A binder that settles on an exposed β-strand has to replace water twice: at the backbone, which needs hydrogen-bond partners, and at the side chains, which need a close fit. The site on this DUF3467 domain-containing protein from a Deltaproteobacteria bacterium posed that problem, with proline-containing loops nearby. All structures, and the effect of every edit, were computed rather than measured.

Target sequence: MKDEREMREMKVKVKLDDTVAQGMYVNLALVNHSQSEFTIDAMYVQPQQPLATVRARLISSPQHTKRLLVALQENIRRYEERFGPIELSGPDPADLLLQ

Starting binder, 84 residues: MARKRWDRPPTLEEWEELAAEGRRLLAEGDHAGLYRLVADLMADAYRRTMREEYGEDVQPVAVLLGFTPEQDVEWLEAMVRAAR

Predicted complex (target, then binder):
Amino acid sequence: MKDEREMREMKVKVKLDDTVAQGMYVNLALVNHSQSEFTIDAMYVQPQQPLATVRARLISSPQHTKRLLVALQENIRRYEERFGPIELSGPDPADLLLQ
Amino acid sequence: MARKRWDRPPTLEEWEELAAEGRRLLAEGDHAGLYRLVADLMADAYRRTMREEYGEDVQPVAVLLGFTPEQDVEWLEAMVRAAR
Repeated sequence: MKDEREMREMKVKVKLDDTVAQGMYVNLALVNHSQSEFTIDAMYVQPQQPLATVRARLISSPQHTKRLLVALQENIRRYEERFGPIELSGPDPADLLLQ
Repeated sequence: MARKRWDRPPTLEEWEELAAEGRRLLAEGDHAGLYRLVADLMADAYRRTMREEYGEDVQPVAVLLGFTPEQDVEWLEAMVRAAR
């Protein structure tokens, strides 16, 4: 006589197609915006080539982009709690935001 | 003071000067300065392409996700070769 309370606790189904699951290598990101949307172009450049290829374009609202930033910050915070500070061997991340 | 923005492609001589600056920054161990030089040049090239090819006036920020300092210089040298 036990209710299955969990009949109402539905997990969201996620599909991850194999072509997406393999991921893609990128080594450059360009972030820009208009009044209504942000665009993140994930790109690949070989250092020896004059060509940069956009491999994925992400488009989202200013509000959703800000939520993404917050989520990334929280995930980095959790990582650093478990594994220690992420050391950046290049520029201070703040330099990327001072433009 | 604002950095120089390249609203037109640099000339060969200008690319040679940029590559020499990149080599100097690498030799001095100024990896942050080298990163900024390259990232800003990539952002300028992207901005020119968006304006010229797509009619979009954008102000992008570039993030180099996987270049080493040596690869920053390799990219500058590749730009010199392409400008010939």

In the starting model, binder Val61, Val63 and Leu65 made backbone hydrogen bonds to target Val31, Ala29 and Asn27, respectively. The binder's second helix lay over the target's strands, and its third met the loop around target Pro47. A script chose the edits, applying each set to the running best.

Trial 1 made p.Arg36Lys, p.Tyr54Phe, p.Gln59Glu and p.Ala78Leu, and predicted binding went up sharply. In the third helix, Leu78 reached target Gln48 and Gln49, where alanine had met only Gln48; the longer side chain plausibly covered more of their methylene groups. Lys36 gave up arginine's hydrogen bond to the backbone of target Asp95, Phe54 stayed off the target, and Glu59 remained marginal. Binder Met42 gained target Val45, while side-chain packing against target Pro47 was lost. No edit could be credited alone, and all four entered the running best.

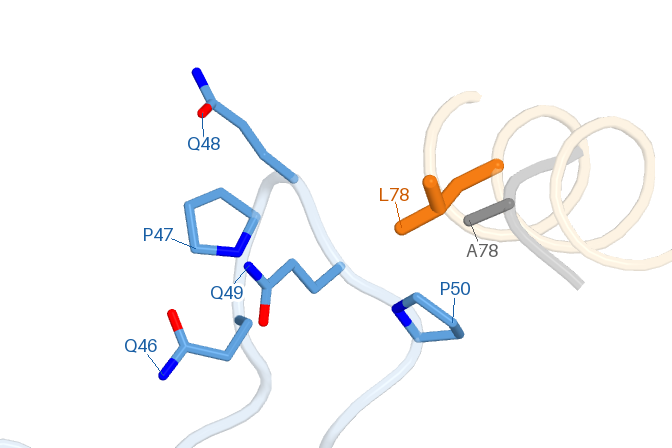
The p.Ala78Leu edit beside target Gln48 and Gln49, with the old side chain gray, the new one orange and target residues blue. In every panel, a dashed line is a polar contact in that particular model; the text counts only contacts that most of the models share.

In trial 2, the predicted effect of p.Leu64Phe and p.Leu65His was much weaker binding. The variant could not be placed reliably on the target. Binder Leu64 had only grazed it, but Leu65 had paired with the backbone of target Asn27 and rested against target Leu28. A polar histidine may have suited that hydrophobic neighbour poorly.

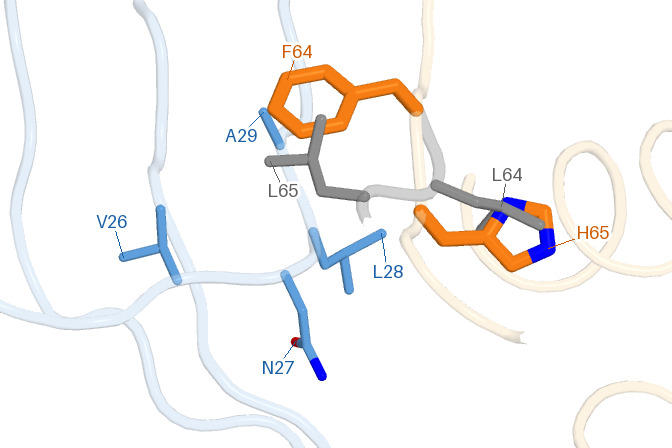
The p.Leu64Phe and p.Leu65His edits beside target Asn27 and Leu28.

Trial 3's variant, with p.Ala32Ile, p.Glu59Ser, p.Pro60Ser and p.Val61Ile, was seemingly a far weaker binder when modelled. No dependable complex emerged. Binder Ala32 had fitted against target Gly90 and Pro91, and Pro60 against target Leu30. Added bulk at positions 32 and 61, or a looser backbone without proline, could have disturbed the fit.

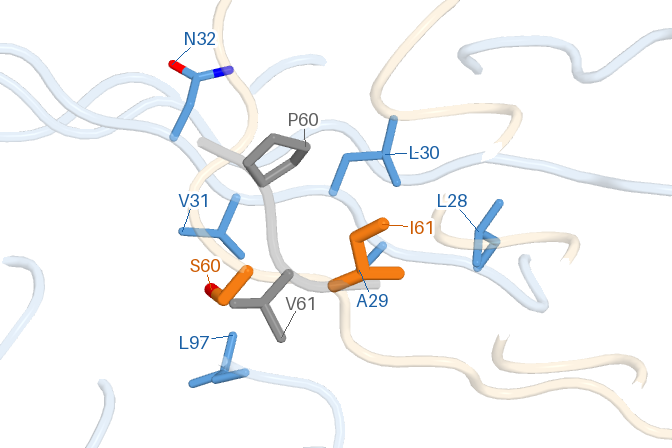
The p.Pro60Ser and p.Val61Ile edits near target Leu30 and Val31.

From what the model said in trial 4, p.Glu59Pro and p.Ala82Thr likely diminished binding greatly. The binder's placement became uncertain. Proline would restrict the loop leading into its strand, while β-branched threonine is less suited to a helix than the alanine that had touched target Pro50.

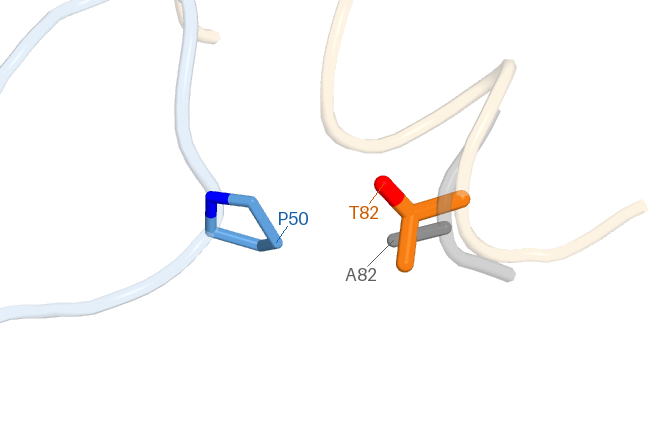
The p.Ala82Thr edit beside target Pro50.

With p.His31Phe and p.Pro60Phe in trial 5, predicted binding fell steeply. There was no trustworthy arrangement to inspect. Binder His31 had merely brushed target Ser89, whereas Pro60 had sat against target Leu30, where a large ring might not have replaced a compact, rigid one.

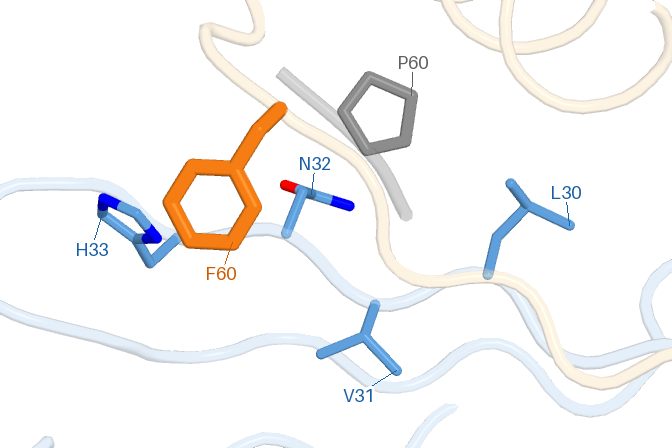
The p.Pro60Phe edit near target Leu30 and Asn32, with the variant laid onto the earlier design's pose.

Trial 6, combining p.His31Ala, p.Lys36Arg, p.Trp75Phe and p.Leu78Ala, was expected to give much weaker binding. Ala31 had no lasting contact, and Arg36 and Phe75 made only glancing ones. Ala78 kept target Gln48 but lost Gln49, and binder Met42 left target Val45. Binder Phe67 recovered target Pro47, apparently too little to compensate.

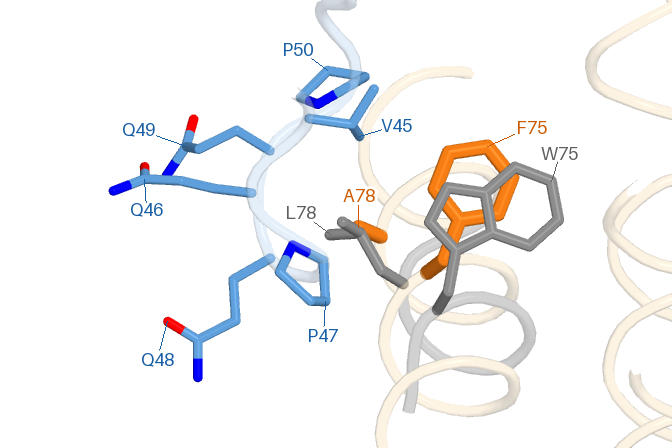
The p.Trp75Phe and p.Leu78Ala edits along target Val45 to Pro50.

Modelled with the target, trial 7's p.His31Asn, p.Ala32Trp, p.Val58Leu and p.Pro60Tyr variant seemed a far weaker binder. Its position was unresolved. Tryptophan may have crowded the place where alanine had met target Gly90 and Pro91, although the enlarged loop residues by target Leu30 and Asn32 were also suspects.

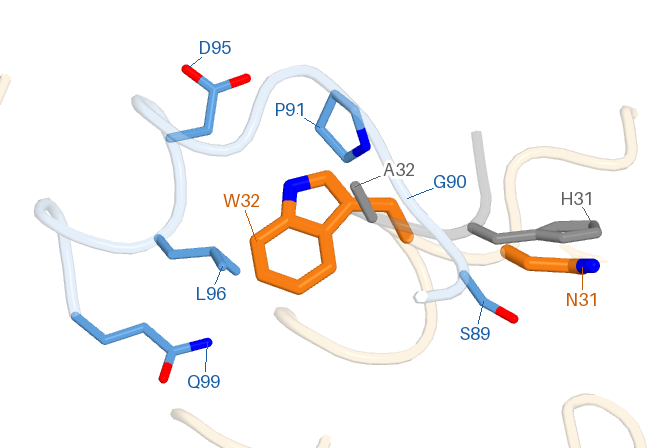
The p.His31Asn and p.Ala32Trp edits near target Ser89, Gly90 and Pro91.

According to the model, p.His31Ala, p.Lys36Arg, p.Glu59Asn and p.Leu78Ala in trial 8 likely reduced binding severely. The contacts explained this poorly: Arg36 gained a hydrogen bond to target Gln99, Ala78 touched both target Gln48 and Gln49, and contacts with target Pro47 returned. However, binder Met42 again lost target Val45, and binder Phe67 lost target Asn27.

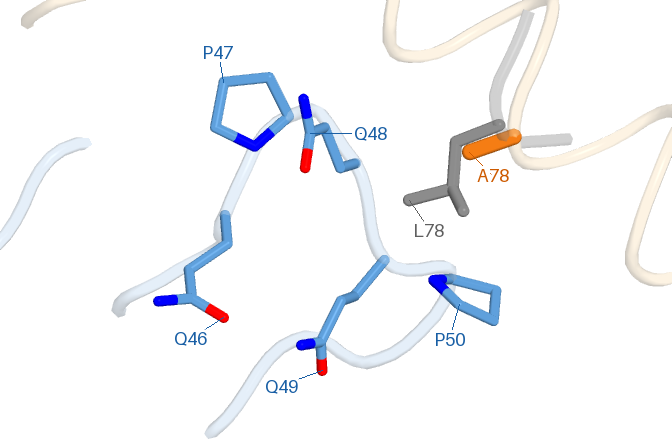
The p.Leu78Ala edit beside target Gln48 and Gln49.

When trial 9 introduced p.Ala32Leu, p.Val58Tyr, p.Val61Leu and p.Phe67Met, computed binding dropped a long way. No credible complex was found. Leucine favors strands less than the valine that had paired with target Val31, and flexible methionine replaced a ring that had met target Asn27 and Val45. Either might have mattered, as might the extra bulk at positions 32 and 58.

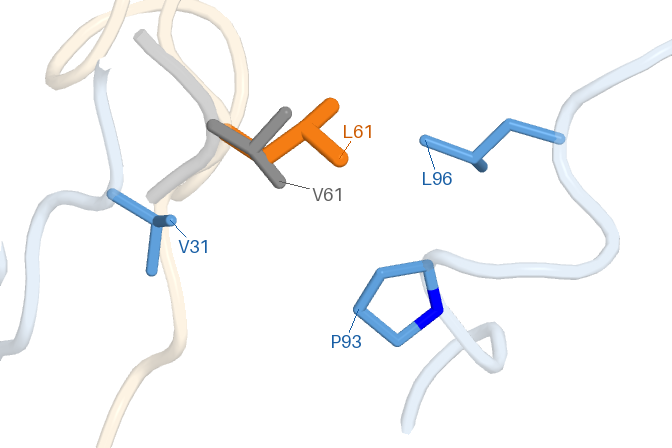
The p.Val61Leu edit near target Val31, Pro93 and Leu96.

Trial 10's p.Lys36Ser and p.Met79Pro had the predicted effect of weakening binding greatly. The model could not settle on a placement. Binder Lys36 had scarcely reached target Gln99, but Met79 had rested on target Pro50, and proline, lacking an amide hydrogen, could have disrupted the third helix.

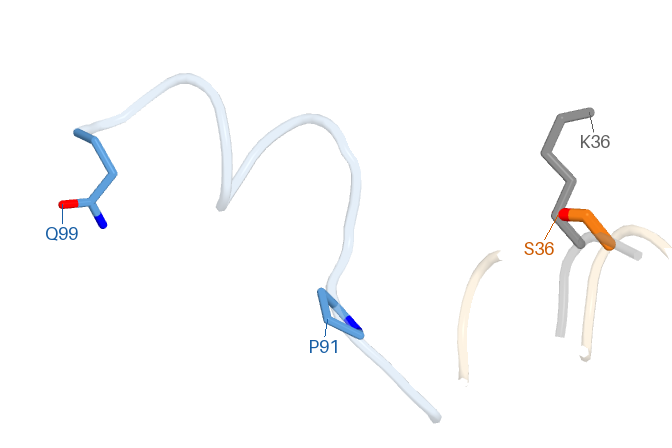
The p.Lys36Ser edit near target Pro91 and Gln99.

The p.Glu59Leu and p.Ala62Ser variant of trial 11 appeared, as modelled, to bind far more weakly. Its docking was too uncertain to interpret. Binder Glu59 had been peripheral, while the methyl of Ala62 had faced target Leu30, where a hydroxyl might have lost water without finding a partner.

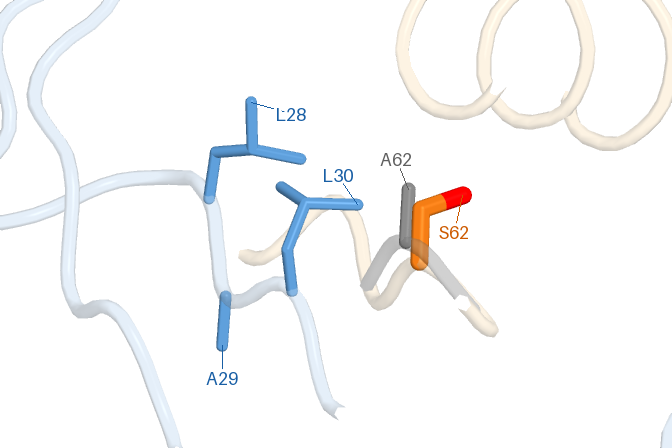
The p.Ala62Ser edit beside target Leu28, Ala29 and Leu30.

From the model's account of trial 12, p.Val58Ala and p.Gln71Phe likely enhanced binding. Glutamine had made no lasting contact, but Phe71 lay against target Pro47, a favorable pairing of aromatic and proline rings. Ala58 largely withdrew from target Asn32, perhaps making room for binder Phe54, which now met target Asn32 and Thr39. Binder Glu53 formed a salt bridge with target Arg57, while binder Pro60 left target Leu30. Both edits were carried into the running best.

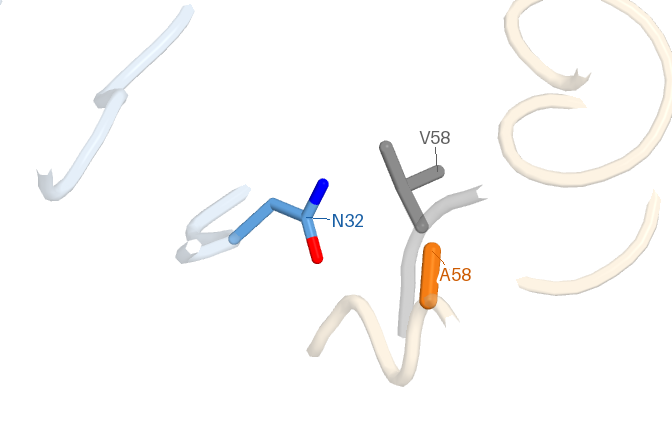
The p.Val58Ala edit beside target Asn32.

Making p.Tyr35Trp, p.Phe54Tyr, p.Ala58His and p.Val61Thr in trial 13 lowered predicted binding. Trp35 lost tyrosine's contact with target Gly90, and Tyr54 lost target Asn32 and Thr39. His58 took up contact with target Asn32, possibly displacing that ring, and the salt bridge disappeared. Thr61 kept the backbone bond to target Val31.

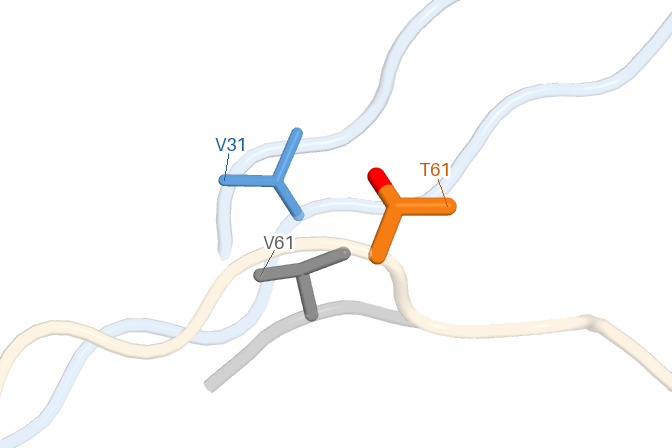
The p.Val61Thr edit beside target Val31.

The computed result of p.Pro10Leu, p.Ala58Val, p.Phe71Glu and p.Leu78Ala in trial 14 was a prediction of much weaker binding. Leu10 stayed away from the interface. As Val58 returned to target Asn32, binder Phe54 left that residue and the salt bridge broke. Glu71 still touched target Pro47, but offered a charge in place of a ring. Ala78 lost target Gln49, and binder Met42 lost target Val45.

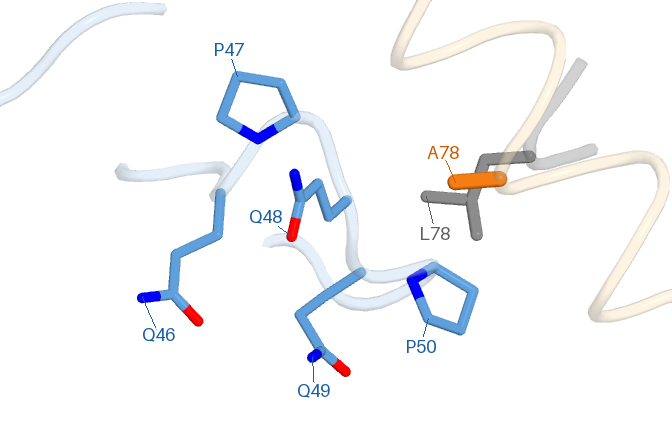
The p.Leu78Ala edit against the loop from target Gln46 to Pro50.

Trial 15's p.Met42Leu and p.Arg81Glu variant was seemingly no different as a binder in the model, and the running best stood. In the second helix, Leu42 kept target Leu28 but lost Val45, so that contact was evidently not essential. Position 81 was off the interface with either charge.

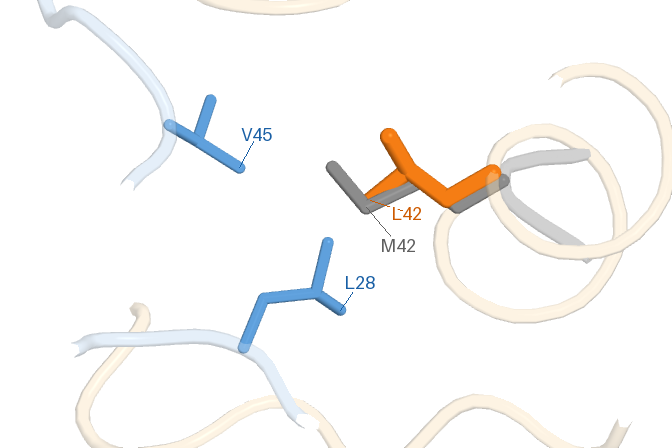
The p.Met42Leu edit beside target Leu28 and Val45.

By the model's reckoning, p.Pro9Asp, p.Ala32Asp, p.Met42Val and p.Val61Thr in trial 16 likely diminished binding. Asp9 made no lasting contact. Asp32 left target Gly90 and Pro91, plausibly because a carboxylate prefers water, and the shorter Val42 reached target Leu28 but not Val45. Thr61 again kept its backbone bond, and binder Leu78 gained target Pro50.

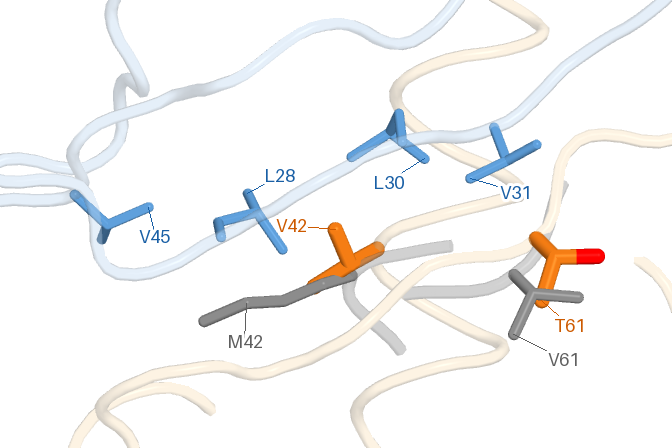
The p.Met42Val and p.Val61Thr edits near target Leu28, Val31 and Val45.

With p.Met42Leu and p.Glu56Lys in trial 17, predicted binding went down. Leu42 behaved as in trial 15, which cast suspicion on Lys56, although it had no direct contact. The salt bridge vanished, and binder Phe54 left target Asn32 and Thr39. The charge reversal may have shifted the loop or made the approach to target Arg57 less favorable.

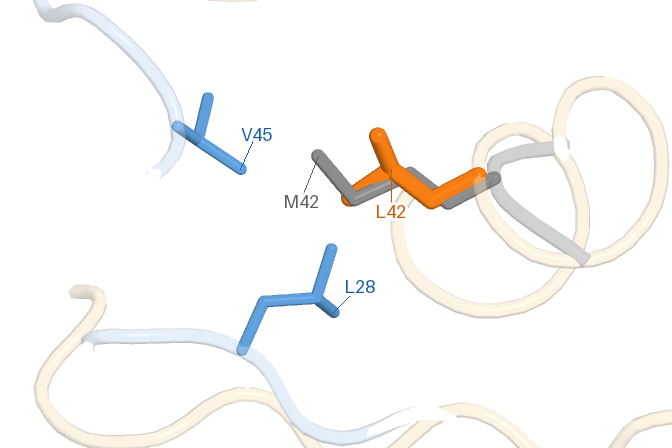
The p.Met42Leu edit with target Leu28 and Val45.

In trial 18, p.Trp6Ile, p.Met42Leu, p.Arg48Phe and p.Asp72Ala were predicted to give stronger binding, and all four were kept. Leu42 held both target Leu28 and Val45, as methionine had, while binder Phe54 lost target Asn32. The other edited positions stayed off the interface, so contacts did not explain the gain. Since leucine had also accompanied neutral and weaker outcomes, an indirect effect on the binder's fold was plausible.

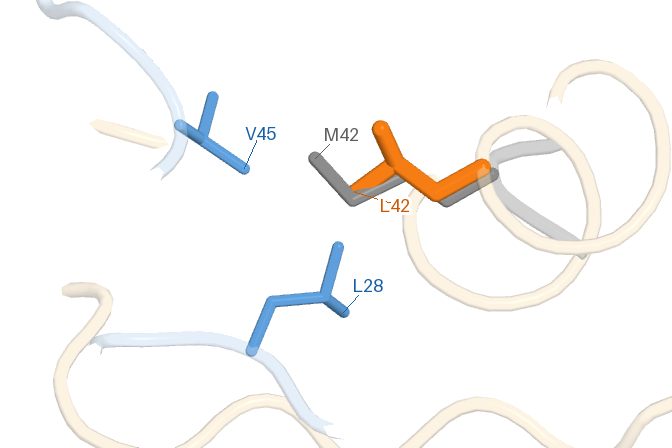
The p.Met42Leu edit next to target Leu28 and Val45.

The overall best design combined the edits of trials 1, 12 and 18. It had a confidently modelled interface and was predicted to bind far better than the start.

Final sequence: MARKRIDRPPTLEEWEELAAEGRRLLAEGDHAGLYKLVADLLADAYRFTMREEFGEDAEPVAVLLGFTPEFAVEWLELMVRAAR

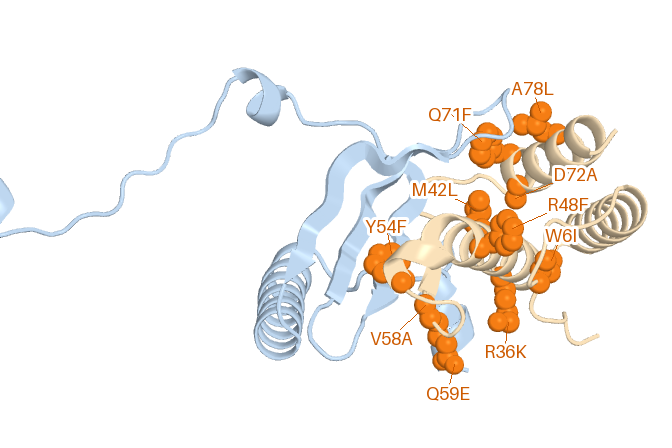
The whole final complex, with the target pale blue, the binder pale orange and side chains that differ from the start as orange spheres.

For this target, the predictions favored backbone pairing through binder Val61, Val63 and Leu65, flanked by nonpolar side chains: alanine at 62 against target Leu30, methionine or leucine at 42 against target Leu28, and phenylalanine at 67 against target Val45. Binder Tyr46, never edited, supplied a ring and a hydrogen bond to target Asp41, and Tyr35 covered target Gly90 and Pro91. On the third helix, they favored an aromatic Phe71 against target Pro47 and a sizeable hydrophobic Leu78 over target Gln48 and Gln49, with Met79 and Ala82 at target Pro50. A small residue at binder position 58 went with Phe54 reaching target Thr39 and Glu53 pairing with target Arg57.

The predictions argued against bulk or charge at binder position 32, replacing Pro60 or Val61, polar side chains at 62 and 65, lysine at 56, alanine at 78 and proline within the third helix. Every edit came with others, so these preferences remained inferences from combinations.